Student: The starting design is a nanobody against a DUF1971 domain-containing protein from Pseudomonadota.

Nanobody: EVQLVESGGGLVQPGGSLRLSCAASGFDFDDYFMSWVRQAPGKGLEWVATIFGDDILIDYVDSVKGRFTISRDNAKKSLYLQMNSLRAEDTAVYYCAKDLTRDNPSYYRGQGTLVTVSS

Target: MTAPYKSTPQFTENSLPDALRNAHNTKEGVWGLLVVEEGTVRLVFHDPARTIHVRPDQPAVIPPQAIHHVEIDGPMRMHVEFYQSEPSPPVA

This is the structural model for those sequences.
Amino acid sequence: MTAPYKSTPQFTENSLPDALRNAHNTKEGVWGLLVVEEGTVRLVFHDPARTIHVRPDQPAVIPPQAIHHVEIDGPMRMHVEFYQSEPSPPVA
Amino acid sequence: EVQLVESGGGLVQPGGSLRLSCAASGFDFDDYFMSWVRQAPGKGLEWVATIFGDDILIDYVDSVKGRFTISRDNAKKSLYLQMNSLRAEDTAVYYCAKDLTRDNPSYYRGQGTLVTVSS
Repeated sequence: MTAPYKSTPQFTENSLPDALRNAHNTKEGVWGLLVVEEGTVRLVFHDPARTIHVRPDQPAVIPPQAIHHVEIDGPMRMHVEFYQSEPSPPVA
Repeated sequence: EVQLVESGGGLVQPGGSLRLSCAASGFDFDDYFMSWVRQAPGKGLEWVATIFGDDILIDYVDSVKGRFTISRDNAKKSLYLQMNSLRAEDTAVYYCAKDLTRDNPSYYRGQGTLVTVSS
């Protein structure tokens, strides 16, 4: 698994920026990986509409330009990693 | 401690341009989402634009798309807003914000810089 070229700091339910809670997307060619360290969050894609419950050990891939947002579902810790190619997270 | 100091505001005619700056200190500027928000006279705060990384995520409120450009210079710890084709409705105090979050008053912003767009 290649290393990300940029990462956010770790966020909690009290510190998740509005930028990630509102509809947004990465630029062309930039993949996101939503990594949950504790708790869960909901990753909501807008077109087509789809919701993923992201848990520890199950990081979620965000394709370039995909419109999405994050919803908080109780106490959590998460961060986002950015890659220049599709990441292959180590999940079962 | 976090400090944000906005500058570059002033009086400008409609159709004119201004460039706002925000000098940041007291945190690892490169690692955080940075935003511009504004408050028109007698109104609440309105989000204007956000940037992460050099250009990983850039987004604007619809009313300024195509007219405003957010940018940052991580070496100078500075955030910028280039405002073109200014309109009367852009009149506001503009604030630079670190970690803008809903429902959490702990985000940081500066004291603001006034932009007045008037004939």

How does it sit?

Tutor: All structures and binding outcomes here are computed predictions, with no experimental measurement behind them. Numbering is sequential along each chain, not by an antibody scheme.

In CDR1, binder F33 rests against target F11, P17, A19 and L20. In CDR2, binder F52 and I56 meet target K6 and F82, while binder D55 pairs with target K27. CDR3 lies along target N14, S15, D18 and R21.

Student: Take T to N at position 101 with R to S at position 102. Binder T101 touches target S15, and R102 has a salt bridge and a backbone hydrogen bond to target D18, close to target R21. Is this variant predicted to improve on the start?

Tutor: Yes, and both replacements carry forward. N101 hydrogen-bonds to the backbone of target N14 and L16. S102 keeps the backbone bond to target D18 and adds a side-chain one. The new bonds may help, as may removing a positive charge beside target R21, but their effects can't be separated.

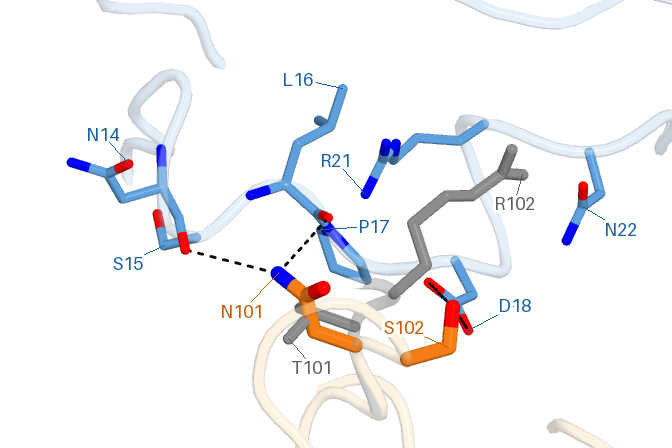
T to N at position 101 and R to S at position 102, with old side chains gray, new ones orange, and target residues including N14, L16, D18 and R21 blue. In every panel, a dashed line is a polar contact in that particular model; the text goes by what most predictions agree on, which may be fewer bonds.

Student: How would you rate D to Q at position 103? The aspartate forms a salt bridge with target R21.

Tutor: Most likely neutral for predicted binding, so D103 stays. Glutamine hydrogen-bonds to the same arginine, which may make up for the lost charge pair.

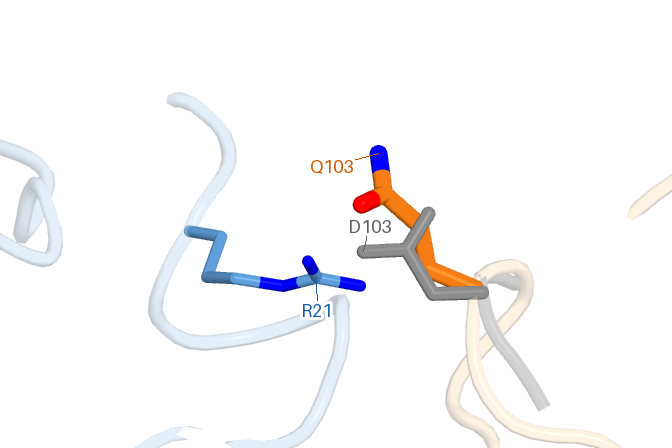
D to Q at position 103, beside target R21.

Student: How is binding affected by F to K at position 33? The ring lies against target F11, A19 and L20.

Tutor: Very negatively, by prediction, and F33 stays. The variant can't be placed reliably, so its contacts are unknown. A charged lysine presumably suits this hydrophobic patch poorly.

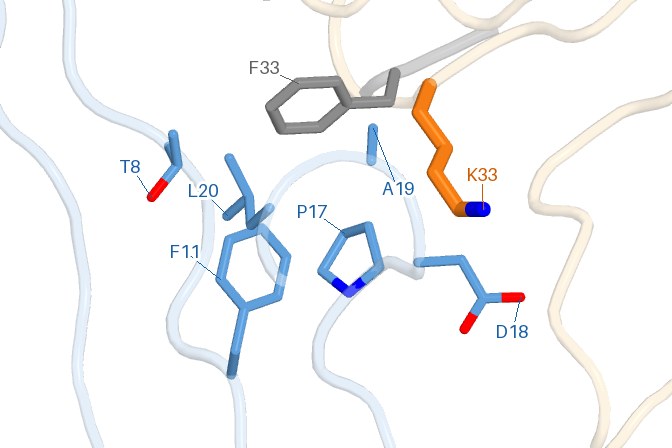
F to K at position 33, with target F11, A19 and L20.

Student: Binder D99 touches target P17. Is D to F at position 99 expected to beat the best design so far?

Tutor: No, it is a large predicted step backward, and D99 remains. The phenylalanine finds no consistent contact with the target. Its bulk may disturb the base of CDR3, though the contacts don't establish that.

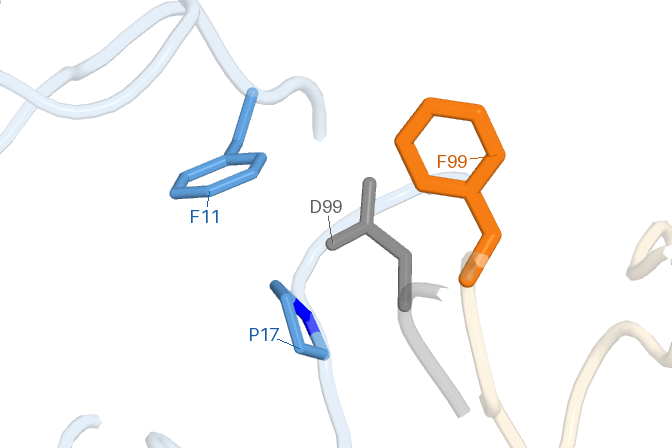
D to F at position 99, with target F11 and P17.

Student: Rate I to Y at position 56 with L to P at position 57. Binder I56 touches target Y5, K6 and F82 and bonds backbone to backbone with target K27. Binder L57 touches target H24.

Tutor: Very harmful in the prediction, so neither is kept. Y56 meets target L20, H24 and F82, hydrogen-bonding to the histidine, while P57 lies against target N25, T26 and K27. Binder D54 gains a backbone bond to target K27, but D55 stops packing there and binder D31 loses its salt bridge to target K6. The loop seems to shift, and either replacement could be responsible.

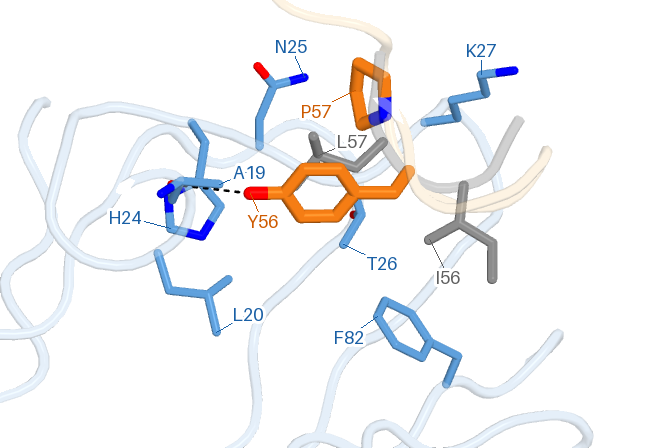
I to Y at position 56 and L to P at position 57, with target L20, H24, K27 and F82.

Student: What does F to H at position 52 do to binding? The phenylalanine contacts target K6, T8 and F82.

Tutor: It weakens predicted binding, so F52 stays. Histidine retains only target F82, suggesting that a smaller, more polar ring covers this surface less well.

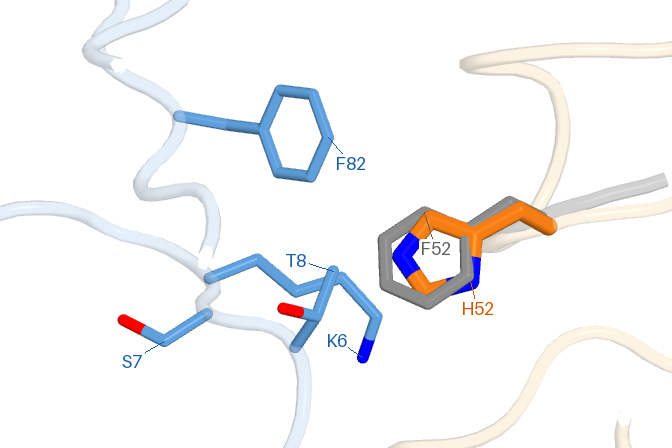
F to H at position 52, with target K6, T8 and F82.

Student: Is L to I at position 57 a predicted improvement? The leucine touches target H24.

Tutor: Yes, and it joins the best design so far. Isoleucine keeps that contact and also reaches target T26 and F82. The two side chains are equal in size, so branching nearer the backbone probably gives a closer fit.

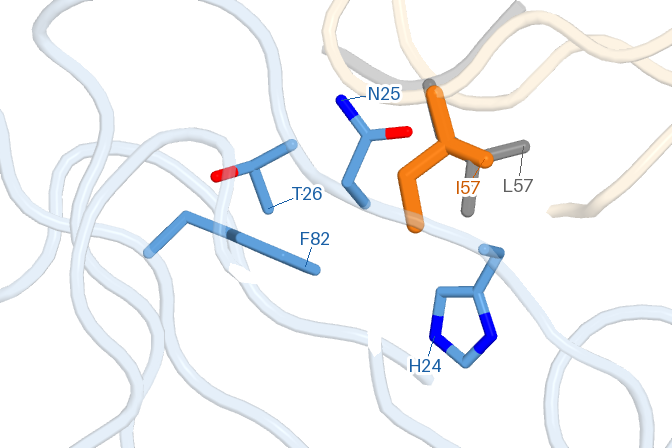
L to I at position 57, with target H24, T26 and F82.

Student: How do you rate Y to H at position 32 with L to V at position 100? Binder Y32 rests on target P9, and L100 shares a backbone hydrogen bond with target D18.

Tutor: Most likely beneficial, as modelled, and both carry forward. Each new residue keeps the old contact. Elsewhere, binder I56 gains target T26 and binder D99 gains target P17. The interface may settle differently, but the contacts at the replaced positions don't explain the gain.

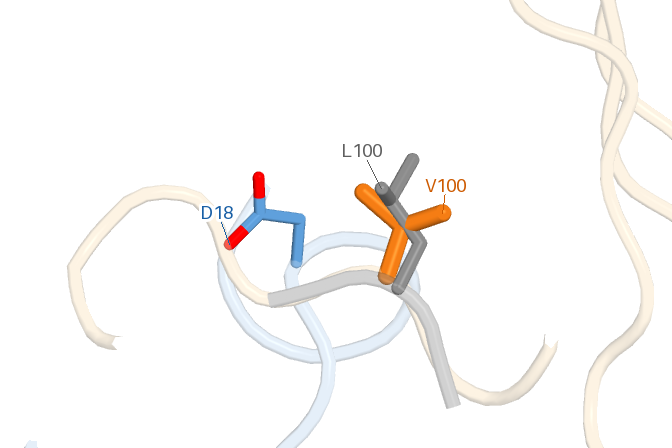
L to V at position 100, beside target D18.

Student: Binder D55 lies against target K27 and forms a salt bridge with it. How is binding affected by D to W at position 55?

Tutor: Negatively, in the prediction, so D55 stays. Tryptophan still touches the lysine but can't pair with its charge, which probably matters. Binder I56 also loses target T26, and I57 loses target H24.

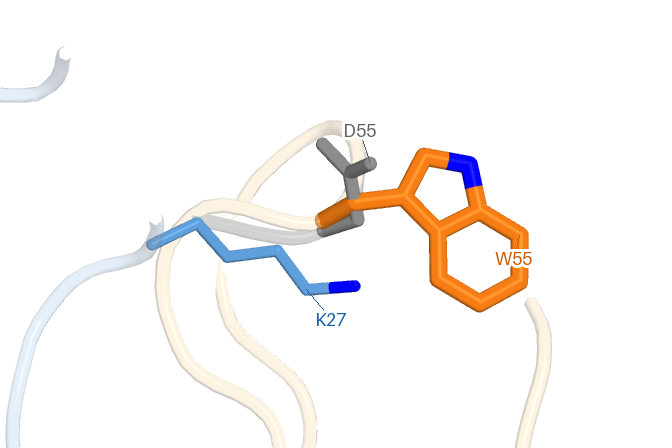
D to W at position 55, beside target K27.

Student: Would D to F at position 59 be an improvement? The aspartate only grazes target A23 and H24.

Tutor: No, a predicted step backward, and it is dropped. The ring just brushes target A23, while binder I56 loses target T26 and binder D99 loses target P17. The bulk seems to unsettle other contacts while adding little.

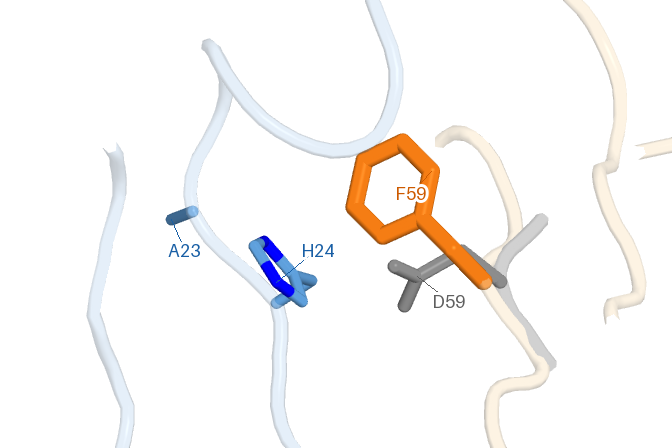
D to F at position 59, with target A23 and H24.

Student: Rate I to D at position 56 with I to T at position 57. Between them, these isoleucines cover target Y5, K6, H24, T26 and F82.

Tutor: Very harmful to expected binding, so both isoleucines stay. D56 keeps the backbone bond to target K27 and touches and hydrogen-bonds to target Y5, but loses its other packing. T57 only skims the surface, though binder F33 gains target T8. Lost hydrophobic contact across the pair is the likely cost.

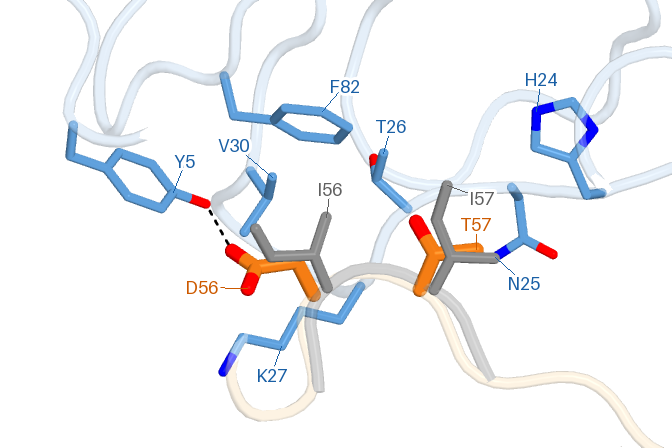
I to D at position 56 and I to T at position 57, with target Y5, H24, T26, K27 and F82.

Student: How does binding respond to D to M at position 31 with F to I at position 33? Binder D31 has a salt bridge to target K6, and F33 touches target F11, P17, A19 and L20.

Tutor: It is predicted to weaken, and neither is kept. M31 touches target P9, and binder D30 takes over the salt bridge. I33 keeps its neighbours except target F11, and binder D99 loses target P17. The missing ring may matter, but either replacement could contribute.

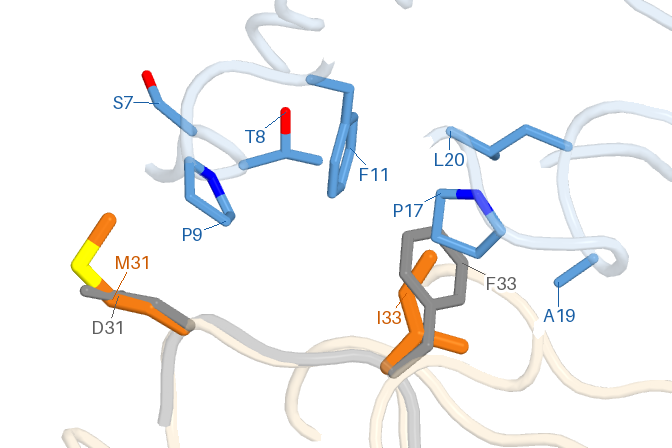
D to M at position 31 and F to I at position 33, with target P9, F11, P17 and L20.

Student: Does D to F at position 30 with I to Q at position 57 improve on the best design so far? Binder D30 has a backbone hydrogen bond to target K6, and I57 contacts target H24, T26 and F82.

Tutor: No, predicted binding is far worse, and both are dropped. F30 keeps the bond and leans on target K6. Q57 bonds to the backbone of target A19 and still touches target H24, but loses the other two. Binder I56 also loses target T26, while binder N104 gains packing against target N14. A polar residue at 57 may again be costly, though it isn't isolated here.

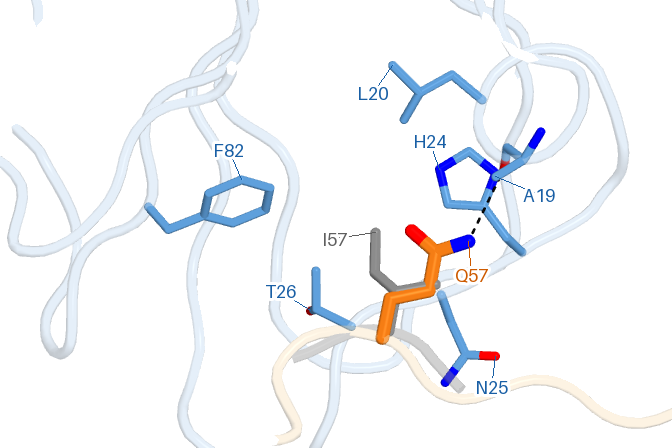
I to Q at position 57, with target A19, H24, T26 and F82.

Student: What is your rating of V to Y at position 100? The valine bonds backbone to backbone with target D18.

Tutor: Most likely beneficial for predicted binding, and it carries forward. Tyrosine keeps that bond and also lies against target D18. Binder D99 gains target F11, although N101 loses its bond to target N14. The added packing plausibly outweighs that loss.

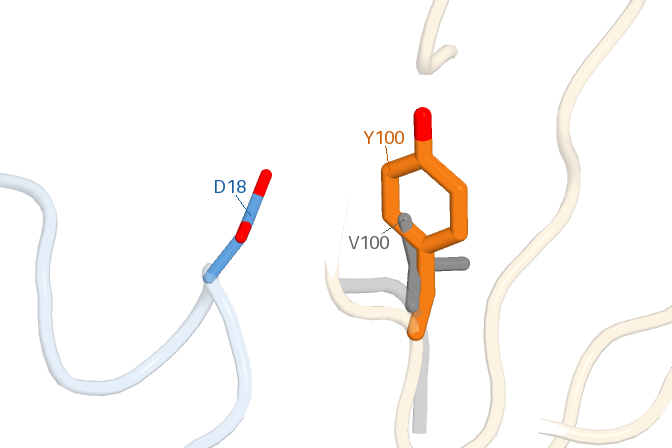
V to Y at position 100, beside target D18.

Student: How is binding affected by Y to V at position 100 with N to T at position 101? Y100 has those contacts with target D18, and N101 bonds to the backbone of target L16.

Tutor: Negatively, as computed, so Y100 and N101 stay. Valine keeps only the backbone bond, and threonine touches target S15 and P17 without the asparagine's bond. Binder D99 loses target F11, and binder D103 comes near the like-charged target D18. Undoing the tyrosine's gain could explain this, so threonine's share is unclear.

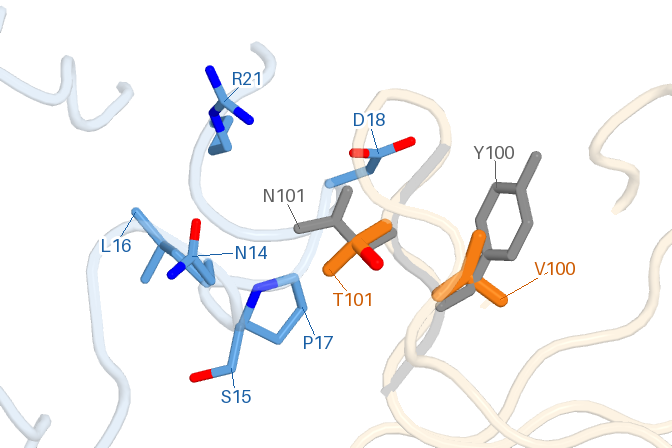
Y to V at position 100 and N to T at position 101, with target S15, L16, P17 and D18.

Student: Is N to M at position 101 with S to T at position 102 an improvement? The current residues hydrogen-bond to target L16 and D18, respectively.

Tutor: No, a predicted step backward, and neither is kept. T102 preserves the bonds to target D18, while M101 lies along target N14, S15 and L16 without bonding. Binder D99 loses target F11, and Y100 stops packing against target D18. This exposed target backbone may prefer a polar partner, though threonine's extra methyl could also interfere.

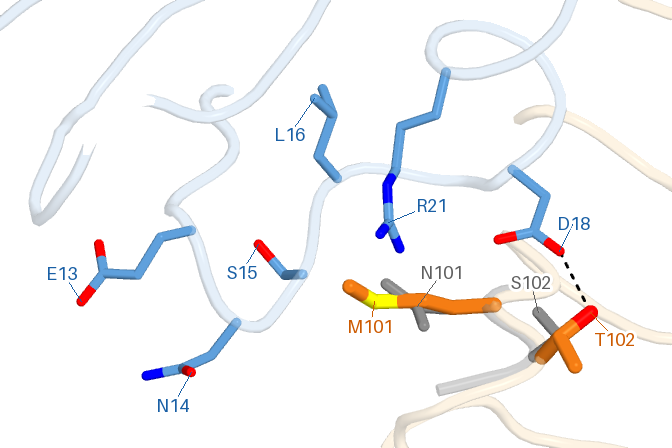
N to M at position 101 and S to T at position 102, with target N14, S15, L16 and D18.

Student: Rate F to R at position 52 with I to V at position 57. F52 touches target K6, T8 and F82, and I57 touches target H24, T26 and F82.

Tutor: Very harmful, by prediction, so both are dropped. No dependable arrangement of the complex emerges, leaving no contacts to read. Arginine might be repelled by target K6, and valine offers less hydrophobic surface, but both ideas are conjecture.

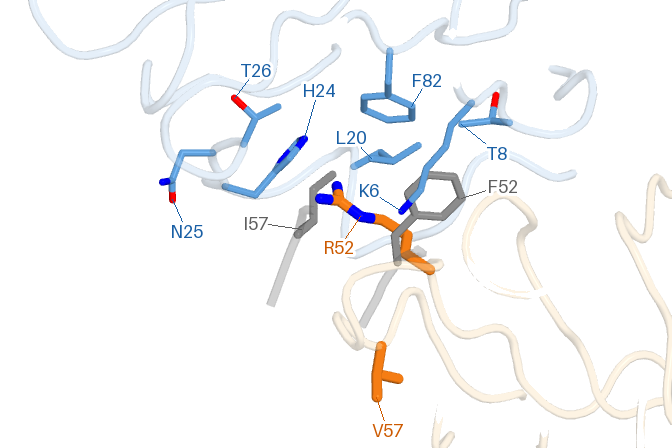
F to R at position 52 and I to V at position 57, with target K6, T8, H24, T26 and F82.

Student: Which design is best overall?

Tutor: The one with H32, I57, Y100, N101 and S102. It is predicted to bind far better than the start, and its interface is modelled with confidence.

Its sequence: EVQLVESGGGLVQPGGSLRLSCAASGFDFDDHFMSWVRQAPGKGLEWVATIFGDDIIIDYVDSVKGRFTISRDNAKKSLYLQMNSLRAEDTAVYYCAKDYNSDNPSYYRGQGTLVTVSS

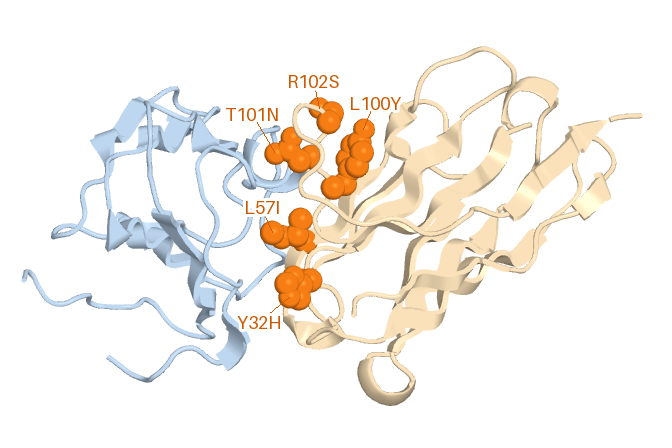
The whole final complex, with the target pale blue, the binder pale orange and side chains that differ from the start as orange spheres.

Student: What does this target want from a binder?

Tutor: The predictions favor a hydrophobic centre: phenylalanine at binder position 33 against target F11, A19 and L20, and phenylalanine at 52 with isoleucines at 56 and 57 around target F82. Beside it, binder aspartates at 31, 55 and 103 pair with target K6, K27 and R21, though glutamine does about as well at 103.

In CDR3, they favor tyrosine at 100 against target D18. Asparagine at 101 and serine at 102 are favored as a pair, hydrogen-bonding to the backbone of target L16 and to target D18.

They disfavor charged or polar residues in the hydrophobic centre, tyrosine and proline together at binder positions 56 and 57, and large aromatic rings in place of the aspartates at 55, 59 and 99.